Designing a nanobody against Immunity protein 22

A phenylalanine on one helix of Immunity protein 22, from Chryseobacterium, offers a binder an aromatic ring to lean on. Nearby lie a largely hydrophobic sheet face and an acidic stretch of chain. Every structure and binding effect described here is computed rather than measured.

The target: MKAQSNETVIIHFNIIESIKANVSPEIISYWNDFERNTLLDNIFNTFYKYIPVVGDKLDLSFFYNGYRDIVKDFKTHSFLVTTRTLLLDNDSPELEDENYTNSINATWIIDLKPIYEKH

The starting nanobody: QVQLQESGGGLVQAGGSLRLSCAVSGSFSAILRLGWYRQAPGKQREFVASIIGYTITNYRDSVKGRFTISRDNAKNTVYLQMNSLKPEDTAVYYCNARILFVPGRPRIEHYWGQGTQVTVSS

Modelled complex:
């Protein structure tokens, strides 16, 4: 028997390169990597049980470590959710065994765009 | 291209231990699920253990308490620590990965390793 369905939801955050951001691909890659996504998934999915929606403005001021700080890298603390995509996947029907039931895994892809306010 | 490479199989006496490794290489956005499956001669391939997303682990009932799945995110590697091995654990062990690709049309693709033999003698 598969575990409860709420244990199969994954949130993957994808920071989209923006012309205004003028941020190198390497910086984009760092903040989109597995370790950064592990922290964000835990905060939203596990602790708060909230899946961001299009139009949400996320304040990522908390998102730093002794090495890097997202606010310094992007020169903003505000990130807009521009798109969210749900991918559903079956655990594969070709893997039959007596204790296995069909399970549907859900992955939310949350696209983020840095926001820069005019002054 | 994504490739999975298992290692760590071998021959061991009942009660012994082995540690399997599966290294994931290639270009992708995320590894959504890593798991171990096994197939004994004349039997269907069966689920052993998985780690889903970043923290959620699941085990086949017959291996709970004896096997531990873990993941080294820096190396894109999953491990299966197998303790208190029994002759019934003899099988080819396969690594499986469910991988997310985001650029272009987001999609999930499934990959299998080639397998590693585990033989437990009485």
């Amino acid at each position: 028997m598969k575990a409860q369905s709420n244990e199969t939801v994954i949130i993957h955050f994808n920071i989209i390169e923006s012309i205004k951001a003028n941020v190198s691909p390497e910086i984009i890659s760092y903040w989109n990597d597995f370790e950064r996504n592990t922290l964000l998934d835990n905060i939203f999915n596990t602790f708060y049980k909230y899946i961001p929606v299009v139009g949400d403005k996320l304040d990522l001021s908390f998102f730093y470590n002794g090495y890097r700080d997202i606010v310094k890298d992007f020169k903003t603390h505000s990130f807009l959710v521009t798109t969210r995509t749900l991918l559903l996947d079956n655990d594969s029907p070709e893997l039959e065994d007596e204790n296995y039931t069909n399970s549907i895994n859900a992955t939310w892809i949350i696209d983020l765009k840095p926001i820069y306010e005019k002054h | 291209q994504v490739q999975l490479q298992e290692s760590g199989g071998g021959l061991v006496q009942a009660g012994g231990s082995l540690r399997l490794s599966c290294a994931v290489s290639g270009s992708f956005s995320a590894i959504l699920r890593l798991g171990w499956y096994r197939q004994a001669p004349g039997k269907q391939r069966e689920f052993v253990a998985s780690i889903i997303g970043y923290t959620i682990t699941n085990y086949r009932d017959s291996v709970k308490g004896r096997f531990t799945i873990s993941r080294d995110n820096a190396k894109n590697t999953v491990y299966l620590q197998m303790n208190s091995l029994k002759p019934e654990d003899t099988a080819v062990y396969y690594c499986n990965a469910r991988i997310l690709f985001v650029p272009g049309r987001p999609r999930i693709e499934h990959y299998w390793g080639q397998g590693t033999q585990v033989t437990v003698s009485s």

Numbering is sequential along each chain, with no antibody scheme. Each step mutates the current lead and is compared with it.

What does L100A do to the strength of the complex? Prediction: it weakens it greatly. In the nanobody's CDR3 loop, Leu100 packs against target His12 and Ile109. With alanine, no reliable binding pose emerges, perhaps because a methyl group cannot reach these sheet residues.

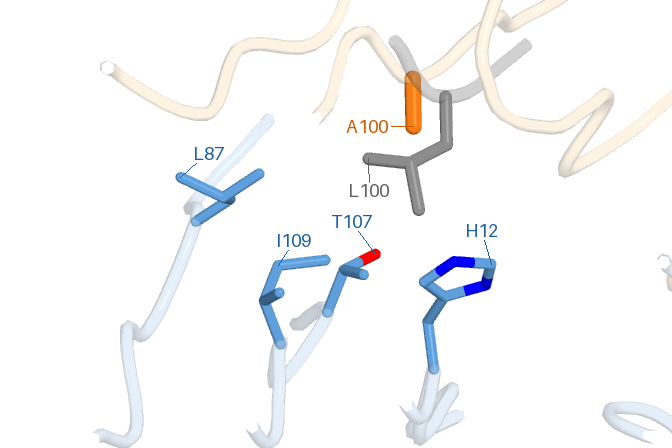
L100A near target His12 and Ile109, with the old side chain gray, the new one orange and target residues blue. Each close-up shows one of several predicted models, with close polar atoms joined by dashes; the description keeps to bonds found in a majority of the models.

Is binding gained or reduced with V102I? Prediction: gained. CDR3's Val102 only grazes target His12, Asn14 and Ile109. Isoleucine packs against the latter two, its extra carbon probably closing a gap, although the nanobody's His110 stops packing on target Asp89. V102I joins the lead.

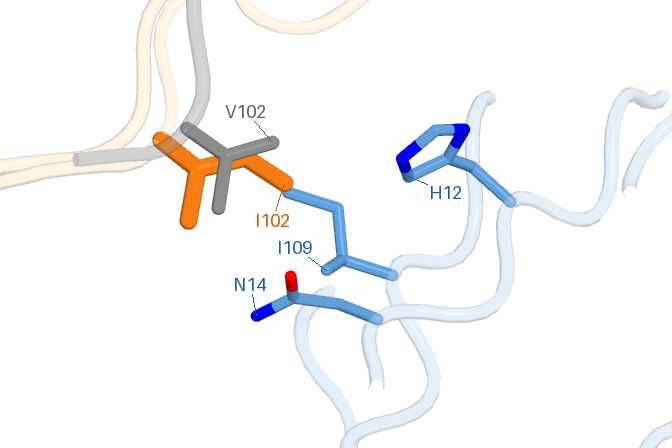
V102I beside target His12, Asn14 and Ile109.

Would S29L make the nanobody bind any differently? Prediction: yes, more weakly. Ser29, in CDR1, just brushes target His12. Leucine leaves the pose uncertain, a loss that so slight a contact does not explain.

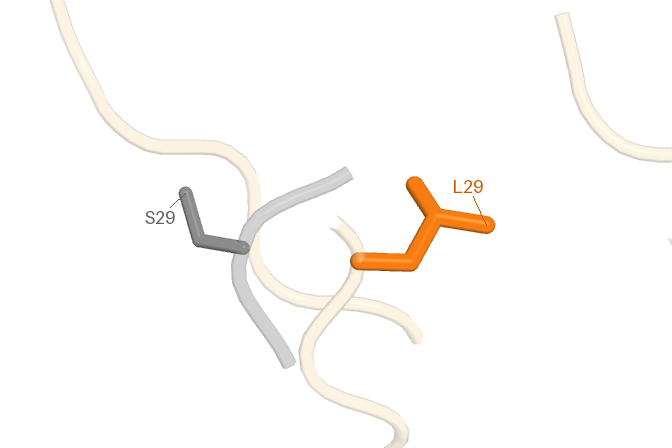
S29L, with no target residue close enough to draw.

Is S29G harmful or helpful? Prediction: harmful, apparently. Glycine gives up the faint touch on target His12 and finds no consistent partner. Since both larger and smaller residues lose ground, serine may help shape CDR1.

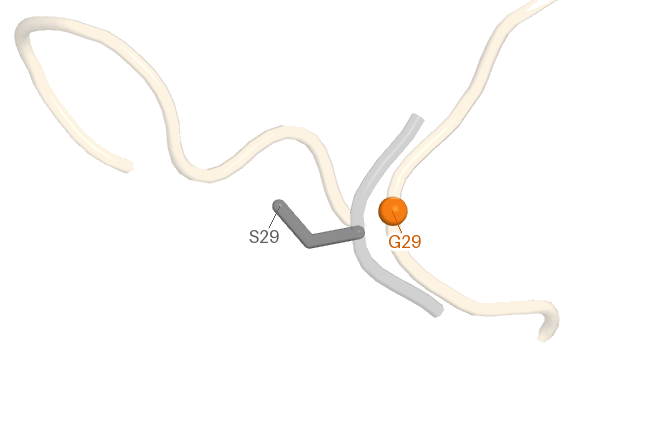
S29G, with no target residue within drawing range.

Is the effect of I108D on affinity positive, negative or null? Prediction: strongly negative. CDR3's Ile108 rests on target Leu87 and Asp89, and the mutant has no dependable pose. A negative charge placed against a leucine and beside another carboxylate is a likely cause.

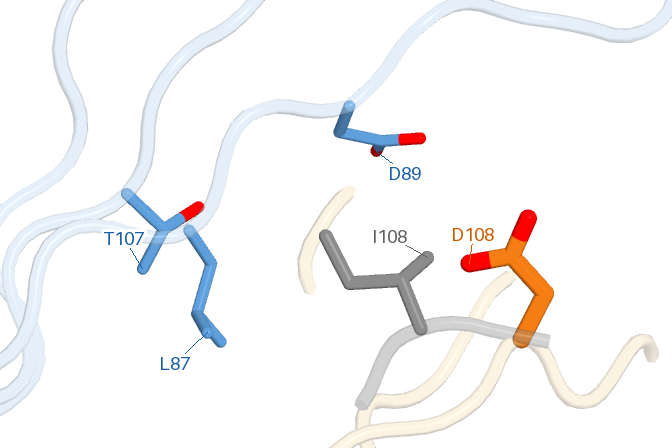
I108D near target Leu87 and Asp89.

How does L32Y change the strength of the complex? Prediction: it weakens it sharply. Leu32, in CDR1, sits against target Ile10 and Thr107. With tyrosine the model cannot place the nanobody confidently, suggesting too little room for a rigid ring.

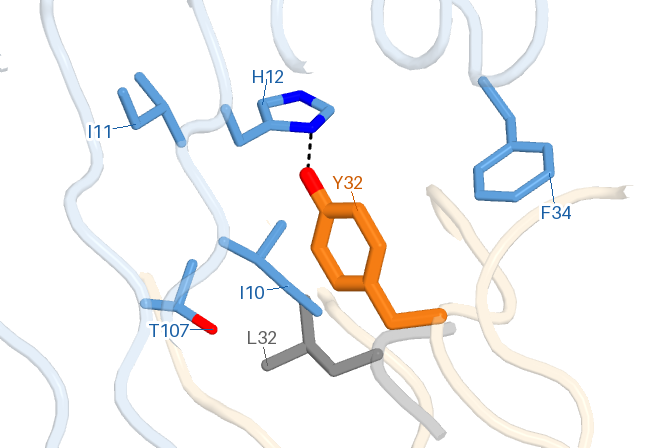
L32Y among target Ile10, His12 and Thr107.

Is binding gained or reduced with I52H, Y54L, I102Q and P106F together? Prediction: greatly reduced. In CDR2, Ile52 packs on target Thr8, and Tyr54 on helix residues Phe34, Asn37 and Thr38. In CDR3, Ile102 meets target Asn14 and Ile109, while Pro106 meets Leu87 and Ile109. The variant has no convincing pose, and the blame cannot be assigned to any one mutation.

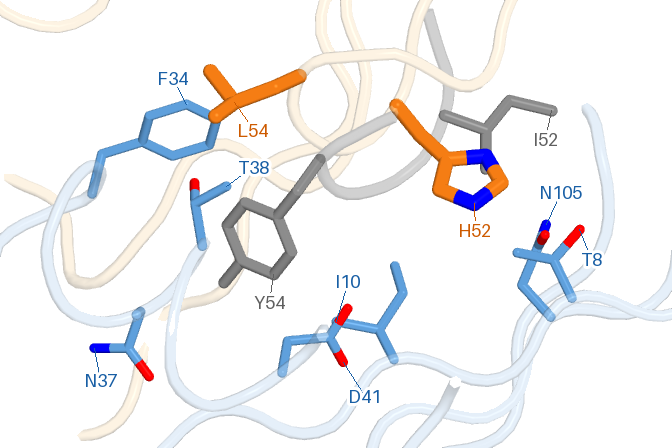
Y54L and I52H laid onto the earlier design's pose, near target Thr8, Phe34, Asn37 and Thr38.

Would I31F, G53L, Y54F and I108L together alter binding? Prediction: yes, it becomes far weaker. The nanobody's Ile31 and Gly53 skim target Phe34, with Gly53 also near Ile10. Tyr54 lies on the helix and Ile108 on target Leu87 and Asp89. No trustworthy pose remains. Added bulk may crowd Phe34, but the mutations are not separated here.

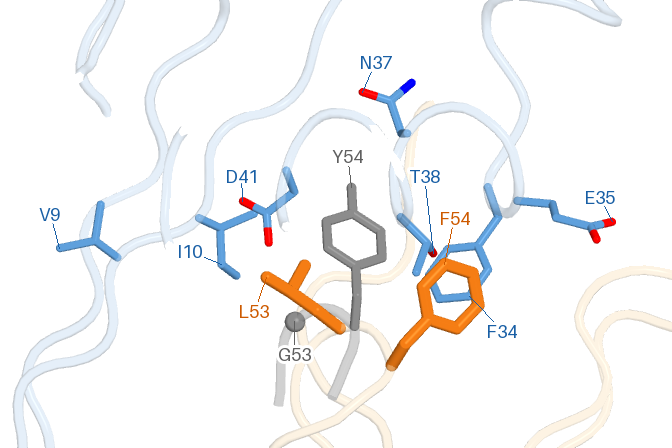
Y54F and G53L laid onto the earlier design's pose, near target Ile10, Phe34 and Thr38.

Is I56R harmful or helpful? Prediction: helpful, apparently. CDR2's Ile56 hardly reaches target Thr8. Arginine, long and positively charged, forms a salt bridge with target Asp41 and a hydrogen bond to the Val9 backbone, which plausibly explains the gain. The nanobody's Tyr54 trades target Thr38 for packing and a hydrogen bond with Glu35, while its Ile52 leaves Thr8 and its Ile102 leaves Ile109. I56R is carried forward.

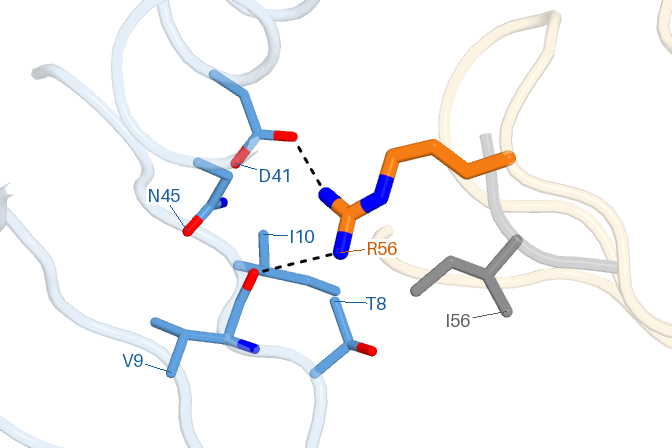
I56R near target Thr8, Val9 and Asp41.

Is the effect of L100T on affinity positive, negative or null? Prediction: negative. Threonine loses leucine's packing on target His12 and Ile109 and merely brushes Leu87. Like alanine, it seems too short. Elsewhere, the nanobody's Arg33 switches its salt bridge from target Asp91 to Glu94, and framework contacts move from target Leu95 to Pro93 and Glu94.

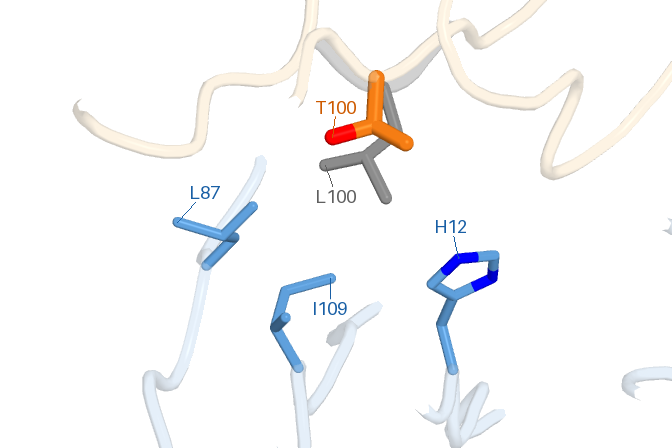
L100T near target His12, Leu87 and Ile109.

What does P106A do to the strength of the complex? Prediction: nothing notable. The nanobody's Pro106 packs on target Ile109, whereas alanine only skims Ile109 and Leu87. The proline ring seems to contribute little, and the lead stays as it is.

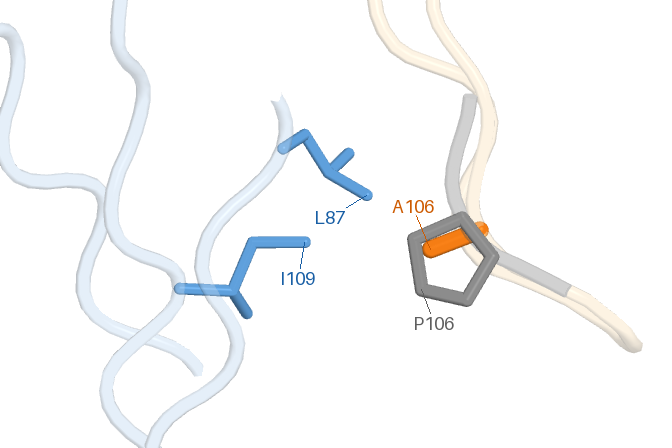
P106A beside target Leu87 and Ile109.

Is binding gained or reduced with I108L? Prediction: neither; it is essentially unchanged. Leucine, an isomer of isoleucine, keeps the packing on target Leu87 and adds Asp89. The shift toward target Pro93 and Glu94 seen with L100T recurs, so that shift alone probably costs little. The lead keeps isoleucine.

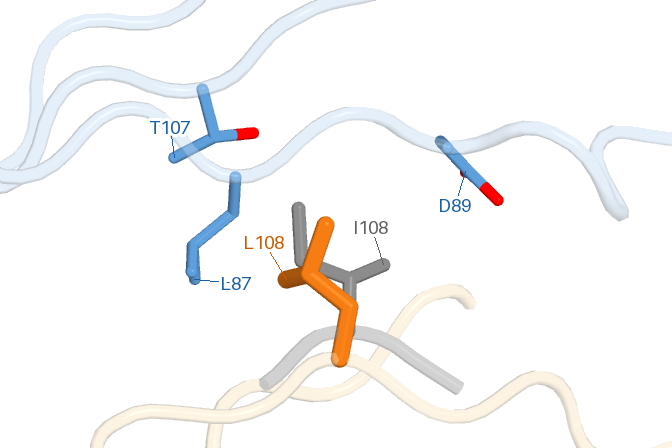
I108L beside target Leu87 and Asp89.

Would R98Q make the nanobody bind any differently? Prediction: no, not appreciably. CDR3's Arg98 forms a salt bridge with target Asp89 and packs on Asn105, while neutral glutamine hydrogen bonds to Asp89. The nanobody loses its contacts with target Asp91 and Leu95 but gains packing on Asp89, Ser92 and Pro93, which may compensate. The mutation is not kept.

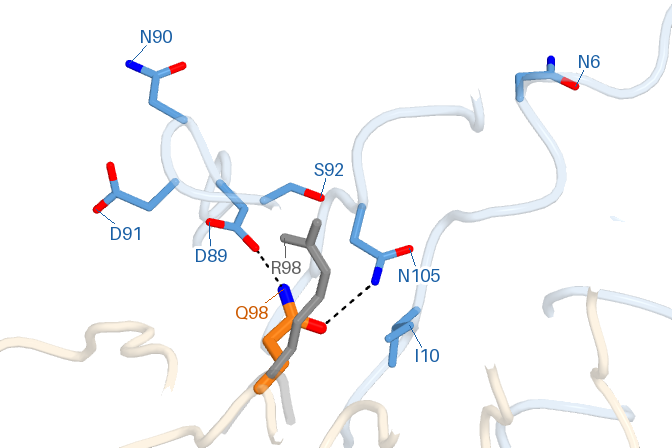
R98Q near target Asp89 and Asn105.

Are R33K, R98K, P106Y and I108T together harmful or helpful? Prediction: helpful, apparently. The pose shifts. In CDR1, Lys33 pairs with target Glu94 where arginine paired with Asp91, keeps a hydrogen bond to Asn105 and adds one to the Ser103 backbone. Lys98 retains the salt bridge to target Asp89 and hydrogen bonds to Thr107 and the Asn105 backbone.

Where proline met only target Ile109, Tyr106 spreads across Thr85, Leu87, Ile109 and Asp111 and hydrogen bonds to Asn14 and Asp111. A ring with a polar tip seems suited to this mixed surface. Thr108 loosens the contact with target Leu87, while the nanobody's Leu32 gains His12. No mutation can be credited alone, and all four enter the lead.

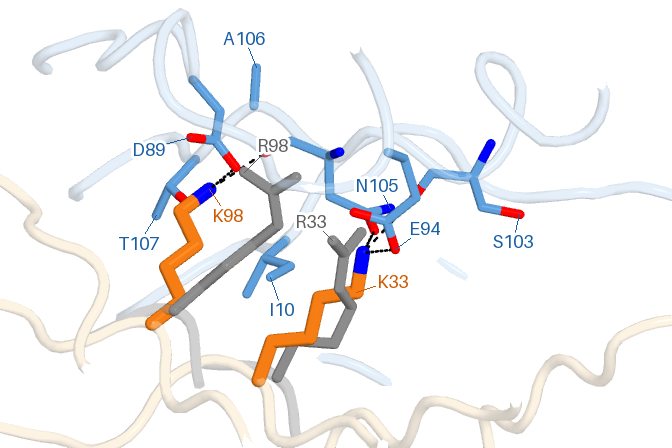
R98K and R33K near target Asp89, Glu94, Ser103, Asn105 and Thr107.

Is the effect of R56S on affinity positive, negative or null? Prediction: strongly negative. Serine loses arginine's salt bridge to target Asp41 and hydrogen bond to the Val9 backbone, with no stable replacement. It presumably lacks both the reach and the charge.

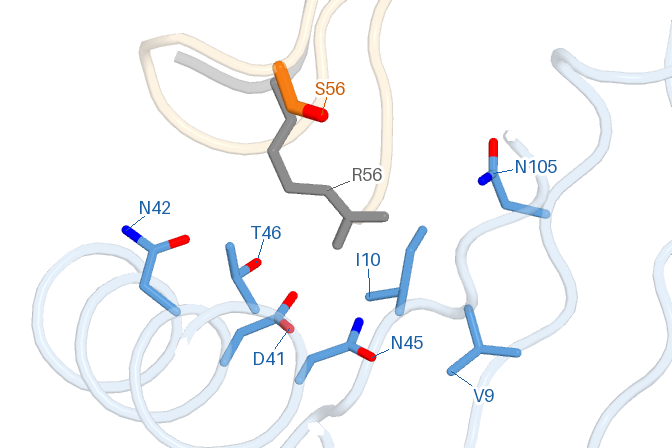
R56S near target Val9 and Asp41.

What does R56H do to the strength of the complex? Prediction: it weakens it greatly. Histidine hydrogen bonds to target Thr46 but gives up Val9 and Asp41, and the nanobody also loses links to target Ser103 and Tyr100. A shorter, mostly neutral ring appears a poor substitute for arginine.

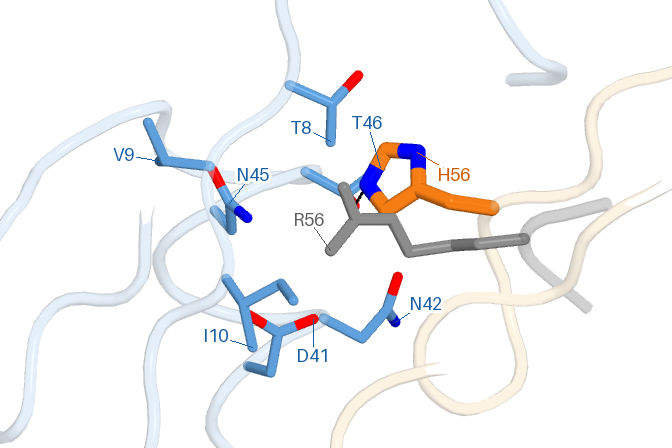
R56H near target Val9, Asp41 and Thr46.

Is binding gained or reduced with I102V? Prediction: neither; it is about the same. The nanobody's Ile102 packs on target Asn14, which valine barely reaches. Isoleucine's earlier advantage may have faded once its contact with target Ile109 was gone. The lead keeps Ile102.

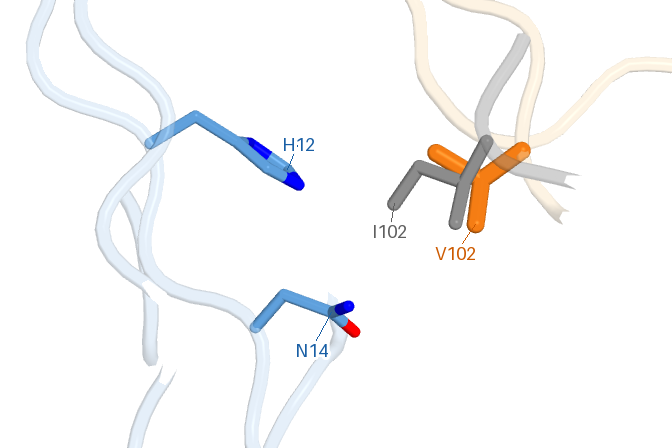
I102V near target His12 and Asn14.

The best design carries R33K, I56R, R98K, I102, as introduced by V102I, P106Y and I108T. It is predicted to bind far better than the start, with a confidently modelled interface.

The final nanobody: QVQLQESGGGLVQAGGSLRLSCAVSGSFSAILKLGWYRQAPGKQREFVASIIGYTRTNYRDSVKGRFTISRDNAKNTVYLQMNSLKPEDTAVYYCNAKILFIPGRYRTEHYWGQGTQVTVSS

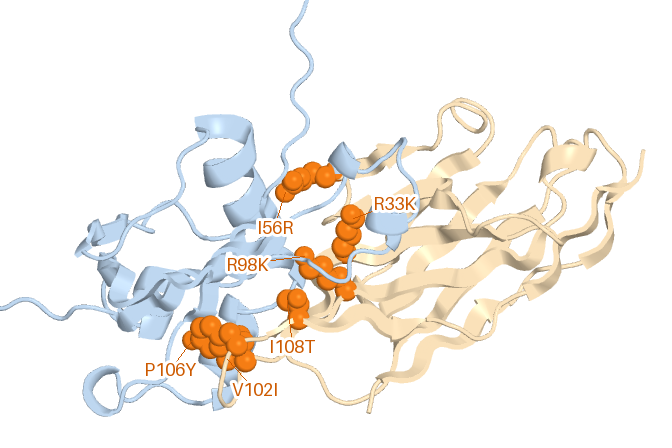
The final complex, target pale blue and nanobody pale orange, with side chains that differ from the start as orange spheres.

For this target, the predictions favor leucines at nanobody positions 32 and 100, covering the sheet around target Ile10, His12, Thr107 and Ile109. They also favor arginine at 56, reaching target Asp41 and the Val9 backbone, and serine at 29. Lys33, Lys98, Tyr106 and Thr108 are favored as a set, with the lysines facing target Glu94 and Asp89 and the tyrosine lying across the sheet. The nanobody's Tyr54 covers target Phe34 and Glu35, and its framework meets Pro93, Glu94, Asp97 and Tyr100, though these contacts are never tested alone.

Position 102 ultimately accepts valine or isoleucine, and 98, 106 and 108 each tolerate some change. The predictions argue against a short side chain at 100, tyrosine at 32, aspartate at 108, leucine or glycine at 29, and giving up the long, positive side chain at 56.